Fitting a nanobody to the endoribonuclease YbeY

How can a binder cover exposed hydrophobic side chains while also satisfying the charged and polar groups beside them? This site on YbeY, an endoribonuclease from Pseudobdellovibrionaceae, mixes phenylalanines and aliphatic residues with glutamates and loop backbone, which are costly to bury without partners.

The target sequence is: MKVNIVNEPEKLLSAPQLKKLVQRICRYFAVKKIRNRQMLLKKKELTVVFLSRAEMKTINYQFRKKNKPTDILSFASGDPESLGELLLCLPVLEEQAKRQQHSLQHETAYMLIHGILHLLGYDHELSKAEEQLMFRLQDRCFEEISRLFRSNIQSNST

The starting nanobody is: EVQLVESGGGLVQAGESLRLSCAASGSIEDSIIVGWYRQPPGKQREGVAAILPGGGLIYAESVKGRFAISKANAKNTVYLQMNSLRPEDTAVYYCKVTQDDRAYWGQGTQVTVSS

Predicted starting complex, target first:
């Protein structure tokens, strides 16, 4: 899976580190009994875009009629080669990380897992059962990724 | 710097189709977001359709299934195919390209849909 990073943030992770994190999440799910996992094996690319609070608010308002920024949006692609796109708002993630007493890197990893599950067809808004299933998948992946994330990424940054 | 020129607007009757074109003065291949927006009479500008960097498509709910956005990078052109037009689609339509940390807007093309 080729990972494209657009507008990479200067203070979070380098583009190579973000690519490795996303590829790790994809590899984790590719071997699990999950919805649409074949897309992780067949799709050639995934795009991650970082937006400012104002940019995210504009997209949410102009297209979704919600006048506020959000942490992440996910969009499936019409391109058969692409898994889709994830739009992240770093300032919102910073606020969430502070409230959850996580590092920004951990909050970002959690949101990337969340977004990839959405691209695979999970939707926590469909039912409580879907929400619980999605949270369980997110938590299991996050636990595995955070071990590696801690040893390789956090030791290199403050 | 990118200049954008819209064309293809006009007066049509409800149920008819129009195709808008937006010609860019330079490459749009590296653009972050490429899209069409519209300003109905007396209202704020609203998003109609957009193309994300990875080819993902966004549509406003009011146009989903009726409108189709596309681009031709070789021609530096963005298109909006508008089918089954309704009087409420009457607006000035603008294209927008985000490139080099800047947003570029066209001057707009009028679309008027009569009943």
């Amino acid at each position: 899976m080729k990972v494209n990073i657009v507008n990479e943030p200067e203070k979070l992770l380098s583009a190579p580190q973000l690519k490795k994190l996303v590829q790790r999440i994809c590899r984790y799910f590719a071997v699990k009994k999950i919805r649409n996992r074949q897309m992780l094996l067949k799709k050639k690319e995934l795009t991650v875009v970082f937006l400012s609070r104002a940019e995210m608010k504009t997209i949410n308002y102009q297209f979704r009629k919600k006048n506020k920024p959000t942490d992440i949006l996910s969009f499936a692609s019409g391109d058969p080669e692409s898994l889709g796109e994830l739009l992240l708002c770093l300032p919102v993630l910073e606020e969430q990380a502070k409230r959850q007493q996580h590092s920004l890197q951990h909050e970002t990893a959690y949101m990337l897992i969340h977004g990839i599950l959405h691209l695979l067809g999970y939707d926590h808004e469909l039912s409580k059962a879907e929400e619980q299933l999605m949270f369980r998948l997110q938590d299991r992946c996050f636990e595995e990724i955070s071990r590696l994330f801690r040893s390789n990424i956090q030791s290199n940054s403050t | 710097e990118v200049q954008l020129v819209e064309s293809g607007g006009g007066l049509v009757q409800a149920g008819e189709s129009l195709r808008l074109s937006c010609a860019a003065s330079g490459s749009i291949e590296d653009s972050i977001i490429v899209g069409w927006y519209r300003q109905p009479p007396g209202k704020q500008r609203e998003g109609v359709a957009a193309i994300l960097p990875g080819g993902g498509l966004i549509y406003a709910e009011s146009v989903k299934g009726r409108f189709a956005i596309s681009k031709a990078n070789a021609k530096n052109t963005v298109y909006l195919q508008m089918n089954s037009l309704r009087p409420e689609d009457t607006a000035v339509y603008y294209c927008k390209v985000t490139q080099d940390d800047r947003a570029y807007w066209g001057q707009g093309t009028q679309v008027t849909v009569s009943s």

Structures and outcomes alike are computed rather than measured, with binding judged from the interfaces of predicted complexes. Numbering runs sequentially along each chain and follows no antibody scheme.

At the start, the binder's CDR2 loop rests on target residues including Phe63, Phe75 and Glu85, while its framework meets target Gln62, Phe63 and Lys65. Every substitution is in the binder and is made on the best design so far.

The first trial, Gly55→His/Gly56→Asn, replaces CDR2 glycines that graze target Glu85, with Gly56 also near target Ser77. Does it outperform the starting design? No, it is predicted to underperform. No reliable pose emerges, so contacts cannot explain why, though the loop may need glycine's flexibility at one of these positions.

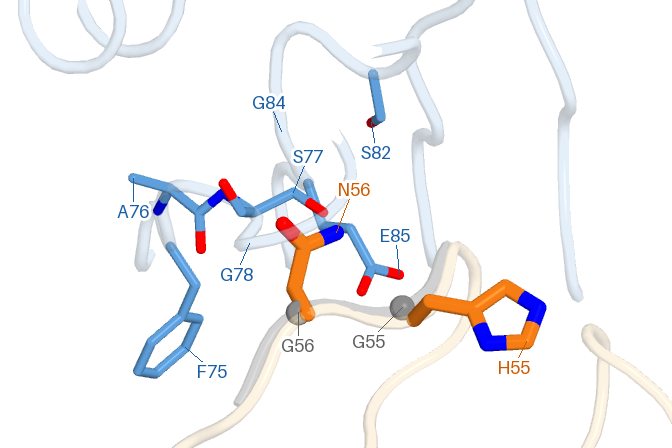
Gly55→His/Gly56→Asn is laid onto the earlier pose, with old side chains gray, new ones orange, and target residues, including Ser77 and Glu85, blue. Here and below, any dashes link polar atoms that lie close in one sampled model; only those that persist from model to model count as bonds in the text.

Ile33→Leu/Leu52→Arg changes a CDR1 residue resting on target Ile59 and a CDR2 residue against target Phe75, Glu85 and Leu87. How does it bind compared with the start? More weakly, by prediction, and its placement is uncertain. Arginine may suit those hydrophobic neighbours poorly, but its effect is not isolated.

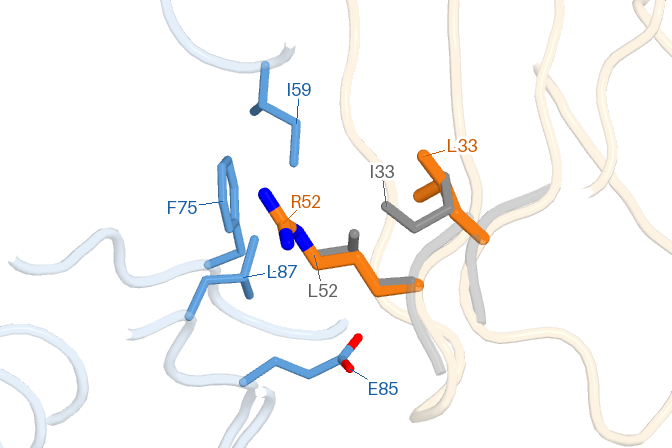
Ile33→Leu/Leu52→Arg is overlaid on the earlier pose near target Ile59, Phe75 and Leu87.

Leu52→His/Gly54→Arg replaces the same leucine and a glycine whose backbone hydrogen-bonds to target Glu85. Should we worry about binding? Yes, it is predicted to worsen, with no dependable pose. Two bulky polar groups may crowd the loop. The starting design stays.

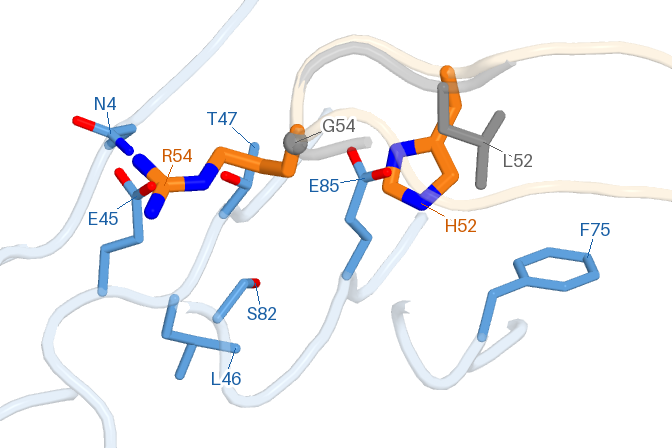
Leu52→His/Gly54→Arg is overlaid on the earlier pose near target Thr47, Phe75 and Glu85.

Ile32→Leu/Gly54→Ala alters that glycine and a CDR1 residue that brushes target Val6, Asn7 and Val49. Does it retain less affinity than the start? No, it is predicted to hold more, and both substitutions are kept. Leu32 settles on target Leu51. Ala54 contacts target Thr47 and Glu85, its backbone bonding to Ser77 and Glu85, and binder Gly55 gains a backbone bond with target Gly78. Snugger packing at either position could be responsible.

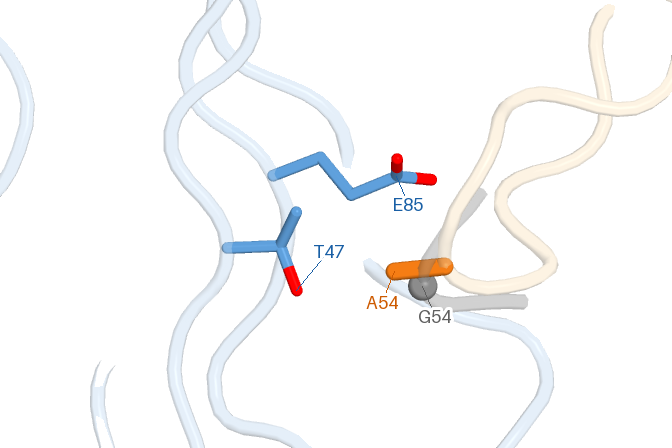
Gly54→Ala is shown with target Thr47 and Glu85.

Leu32→Arg/Gln99→Lys replaces the leucine on target Leu51 and a CDR3 residue with no lasting target contact. Does it outperform the best design so far? No, it is predicted to fall far short. There is no trustworthy pose from which to read a cause.

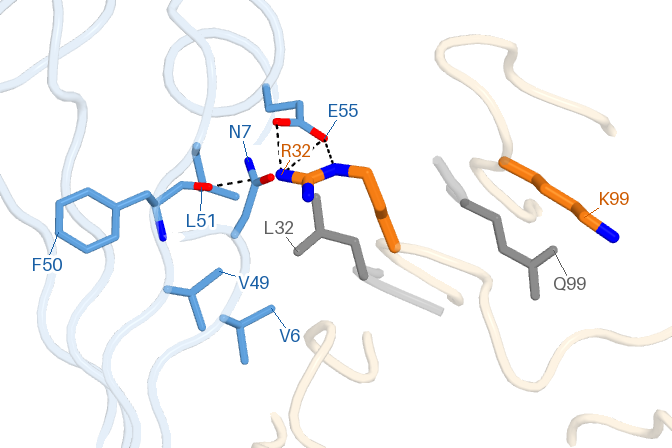
Leu32→Arg/Gln99→Lys is shown with target Val49, Leu51 and Glu55.

Leu32→Arg/Ala54→Gly/Asp100→Gly changes the same leucine, the alanine against target Thr47 and Glu85, and a CDR3 aspartate without a steady target partner. How does its binding compare? It is predicted to be tighter, and all three are carried forward. Arg32 forms a salt bridge with Glu55 on a target helix, and the pose shifts. Binder Ile33, Gly47 and Pro53 gain contacts with target Glu55, Gln62 and Leu51, respectively, while some packing on target Phe63, Phe75 and Val6 is lost. The charge pair plausibly helps, but the preceding trial also had Arg32, so its value seems to depend on the accompanying residues.

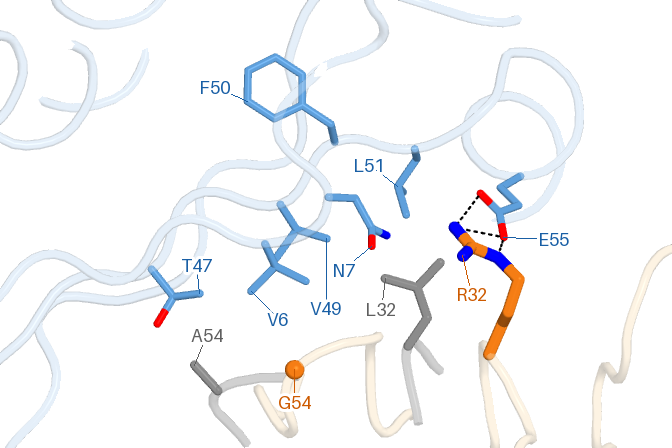
Leu32→Arg/Ala54→Gly is shown with target Thr47, Leu51 and Glu55.

Leu52→Phe/Pro53→Thr replaces a leucine now against target Glu85 and Leu87 and a proline on target Val49 and Leu51. Is there cause for concern? Yes, predicted binding weakens. Phe52 reaches target Ile59, Phe75 and Leu87, and Thr53 meets target Val6 and bonds through its backbone to Glu85. However, binder Ile33, Ile58 and Lys64 lose contacts with target Glu55, Ile59 and Ala76, respectively. With both gains and losses, the contacts give no clear explanation.

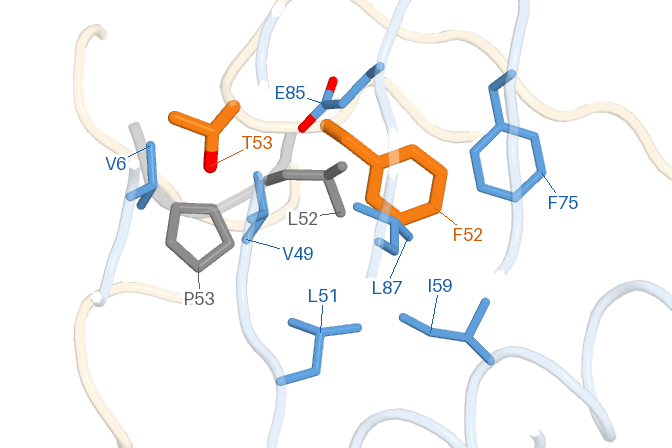
Leu52→Phe/Pro53→Thr is shown with target Val6, Ile59, Phe75 and Leu87.

Arg32→Asn/Gly56→Lys exchanges the arginine paired with target Glu55 and a glycine skimming target Glu85. Does it retain less affinity? Yes, far less by prediction, with no settled pose. Asparagine cannot form the salt bridge, and lysine may strain the glycine-rich turn. Either could matter.

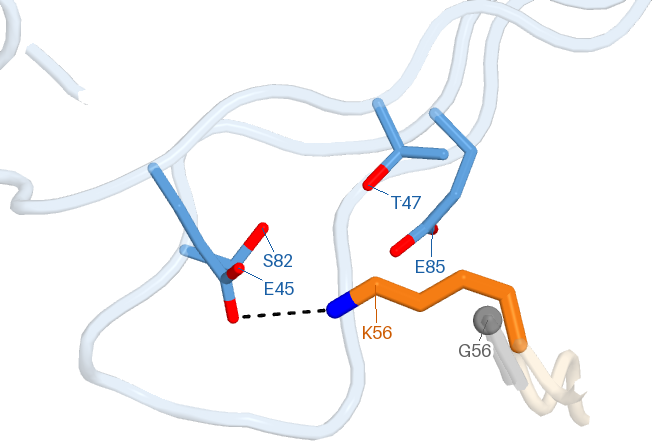
Gly56→Lys is shown with target Glu45, Thr47, Ser82 and Glu85.

Pro53→Ile alone replaces the proline on target Val49 and Leu51. Does it outperform the best design so far? Yes, it is predicted to, and it is kept. Ile53 only grazes target Val6, Val49 and Glu85, but the pose shifts. Binder Tyr37 and Leu52 regain target Phe63 and Phe75, respectively, and binder Gly54 again bonds to target Glu85, although binder Ile33, Ile58 and Lys64 lose contacts. Removing proline's rigid ring probably lets the neighbouring residues seat better.

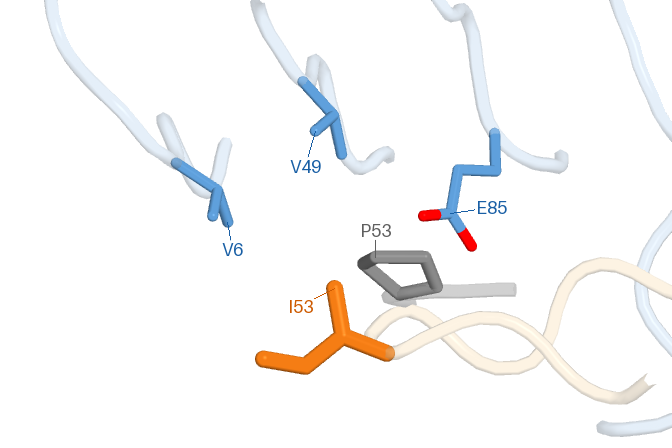
Pro53→Ile is shown near target Val6, Val49 and Glu85, with the old binder laid onto the new pose.

Gly55→Asn/Gln99→Lys/Arg102→Val changes a glycine whose backbone bonds to target Ser77, Gly78 and Glu85, plus two CDR3 residues lacking steady target contacts. How does it bind by comparison? About the same, by prediction, and it is not adopted. Asn55 preserves those bonds, perhaps because asparagine can take backbone shapes usually left to glycine.

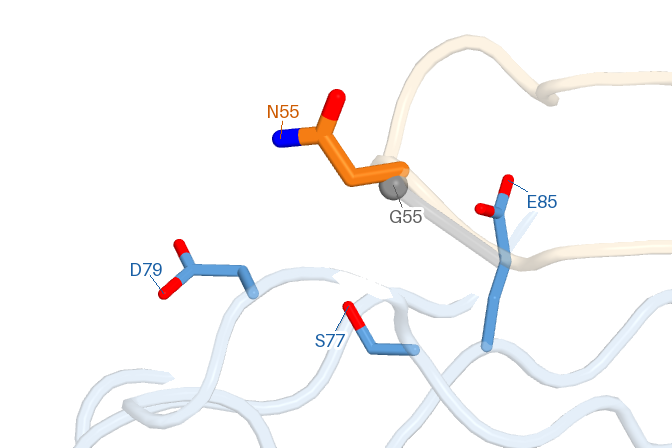
Gly55→Asn is shown with target Ser77, Asp79 and Glu85.

Leu52→Phe/Gly56→Thr replaces the leucine on target Phe75, Glu85 and Leu87 and a glycine whose backbone now bonds to that glutamate. Should we worry? Yes, binding is predicted to worsen greatly, and no pose is convincing. The ring may fit poorly, or branched threonine may distort the turn.

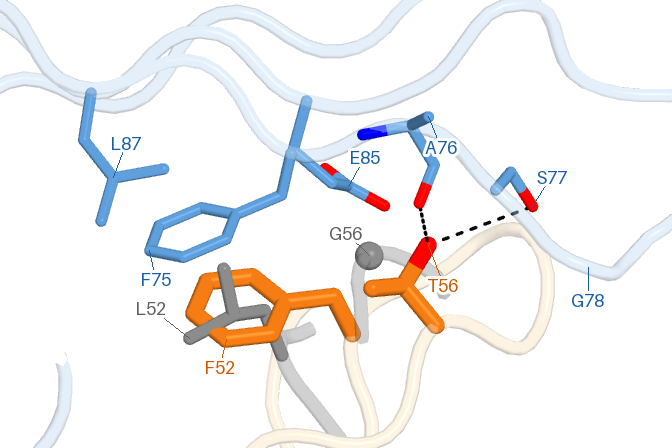
Leu52→Phe/Gly56→Thr is shown with target Phe75, Glu85 and Leu87.

Leu52→Arg/Leu57→Ile changes that leucine again, along with one that lies on target Ser77 and Gly78 and pairs backbones with Ala76. Does it retain less affinity? Yes, its predicted affinity is much lower, and its position is unresolved. Charge in a hydrophobic patch and branching beside a paired backbone are both possible causes.

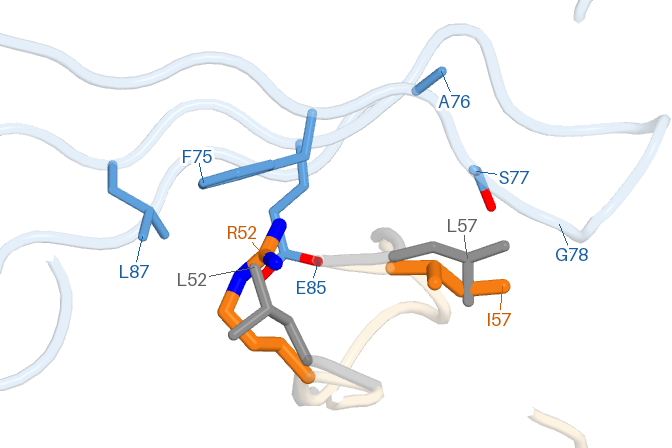
Leu52→Arg/Leu57→Ile is overlaid on the earlier pose near target Phe75, Ala76 and Ser77.

Gly54→Ala/Ile58→Leu alters a glycine bonded to target Glu85 and the CDR2 isoleucine against target Phe63 and Phe75. Does it outperform the best design so far? No, it is predicted to do far worse, without a reliable pose. Ala54 appeared in an earlier improvement, which casts suspicion on Leu58, but the pose has since moved and may no longer accommodate alanine.

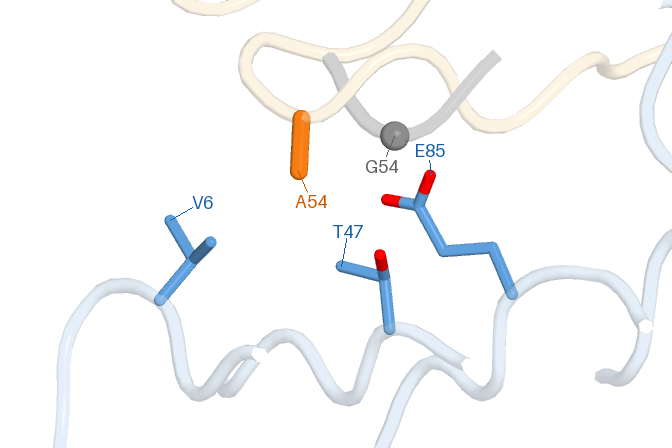
Gly54→Ala is shown with target Val6, Thr47 and Glu85.

Gly55→Ser/Leu57→Asn replaces two residues that hold the target loop from Ala76 to Gly78. How does its binding compare? It is predicted to be far weaker. In a shifted pose, Ser55 has no steady contact, Asn57 only brushes target Glu85, and binder Tyr37 and Leu52 leave target Phe63 and Phe75. This suggests that gripping the target loop positions the wider interface.

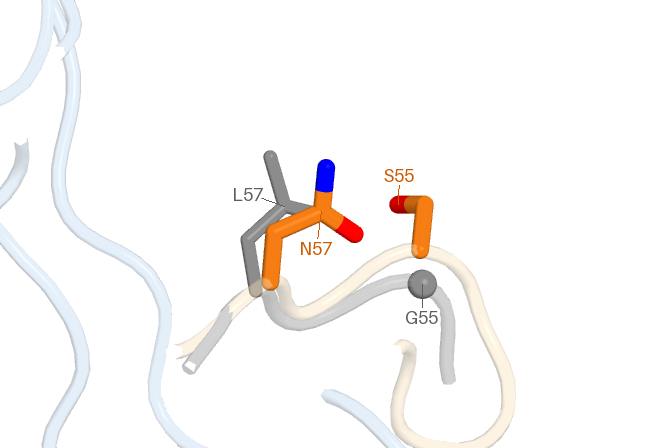
Gly55→Ser/Leu57→Asn is shown with the old binder laid onto the new pose and no target residue close enough to draw.

Leu52→Arg/Gly56→Asn changes the leucine on target Phe75, Glu85 and Leu87 and a glycine bonded to that glutamate. Is binding at risk? Yes, a large loss is predicted, with no credible pose. The nearby glutamate may not compensate for burying arginine, although Asn56 could also contribute.

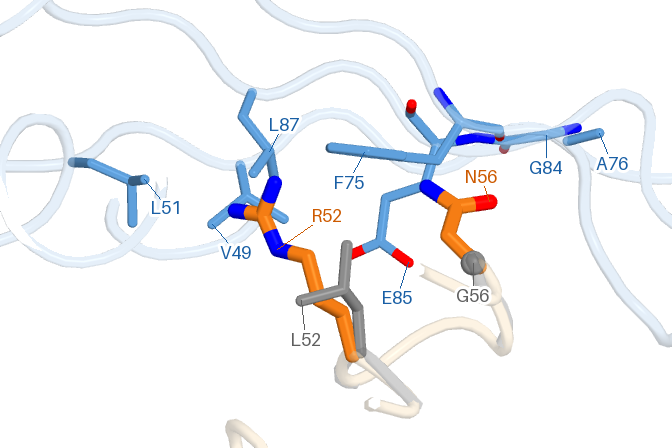
Leu52→Arg/Gly56→Asn is overlaid on the earlier pose near target Phe75, Glu85 and Leu87.

Ile53→Glu/Gly54→Asn/Gly55→Glu replaces an isoleucine that grazes target Glu85 and two glycines bonded to it. Does it retain less affinity? Yes, much less is predicted, and its placement is unclear. The new carboxylates probably repel that glutamate, and the turn may also lose its shape.

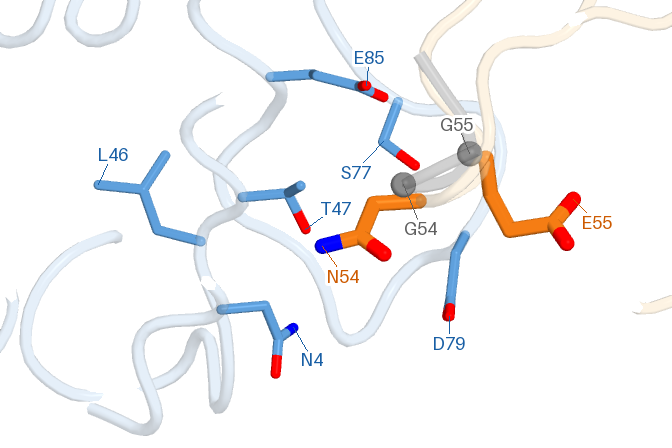
Gly54→Asn/Gly55→Glu is overlaid on the earlier pose near target Ser77, Asp79 and Glu85.

Thr98→Asp/Gln99→Lys changes two CDR3 residues with no persistent target contact. Does it outperform the best design so far? Yes, it is predicted to bind better, and both are kept. Neither new residue steadily touches the target, so contacts do not explain the gain. An effect on CDR3's own shape is one possibility.

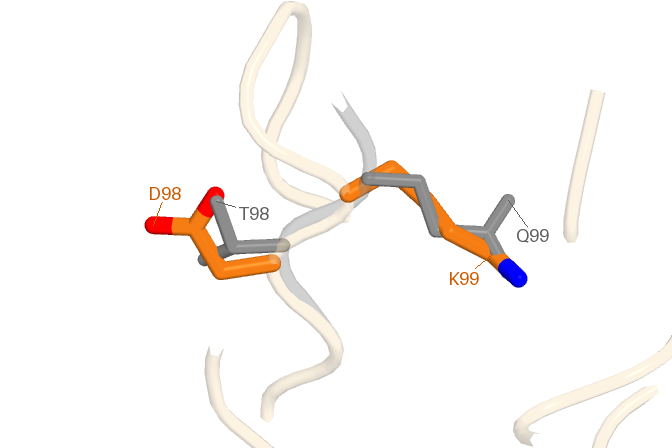
Thr98→Asp/Gln99→Lys is shown with no target residue close enough to draw.

The best design overall carries Ile32→Arg/Pro53→Ile/Thr98→Asp/Gln99→Lys/Asp100→Gly. It is predicted to bind far better than the start, with a confidently modelled interface.

Its sequence is: EVQLVESGGGLVQAGESLRLSCAASGSIEDSRIVGWYRQPPGKQREGVAAILIGGGLIYAESVKGRFAISKANAKNTVYLQMNSLRPEDTAVYYCKVDKGDRAYWGQGTQVTVSS

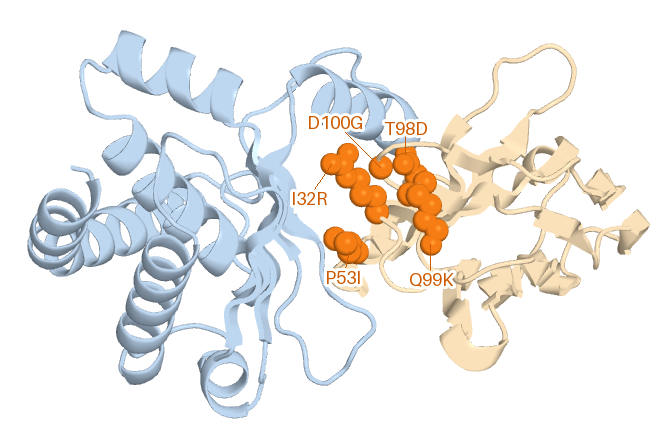
The whole final complex has the target in pale blue, the binder in pale orange, and side chains that differ from the start as orange spheres.

The predictions favor an interface centred on CDR2. Binder Leu52 and Ile58, supported by Ile33, Tyr37 and Ala50, supply hydrophobic cover for target Ile59, Phe63, Phe75 and Leu87. Binder glycines 54 to 56 offer backbone hydrogen bonds to target Glu85, while Gly55 and Leu57 hold the target loop from Ala76 to Gly78. Around this core, binder Arg32 and Glu46 pair with the opposite charges of target Glu55 and Lys65, and binder Gln44 and Gly47 hydrogen-bond to target Tyr61 and Gln62.

In the binder, the predictions prefer isoleucine to proline at 53 and favor keeping leucine at 52 and 57, glycine at 56 and isoleucine at 58. Alanine at 54 and asparagine at 55 each appear acceptable in one setting. They disfavor aromatic or charged residues at 52 and large or charged ones in the glycine turn, though these warnings all come from substitutions made in combination.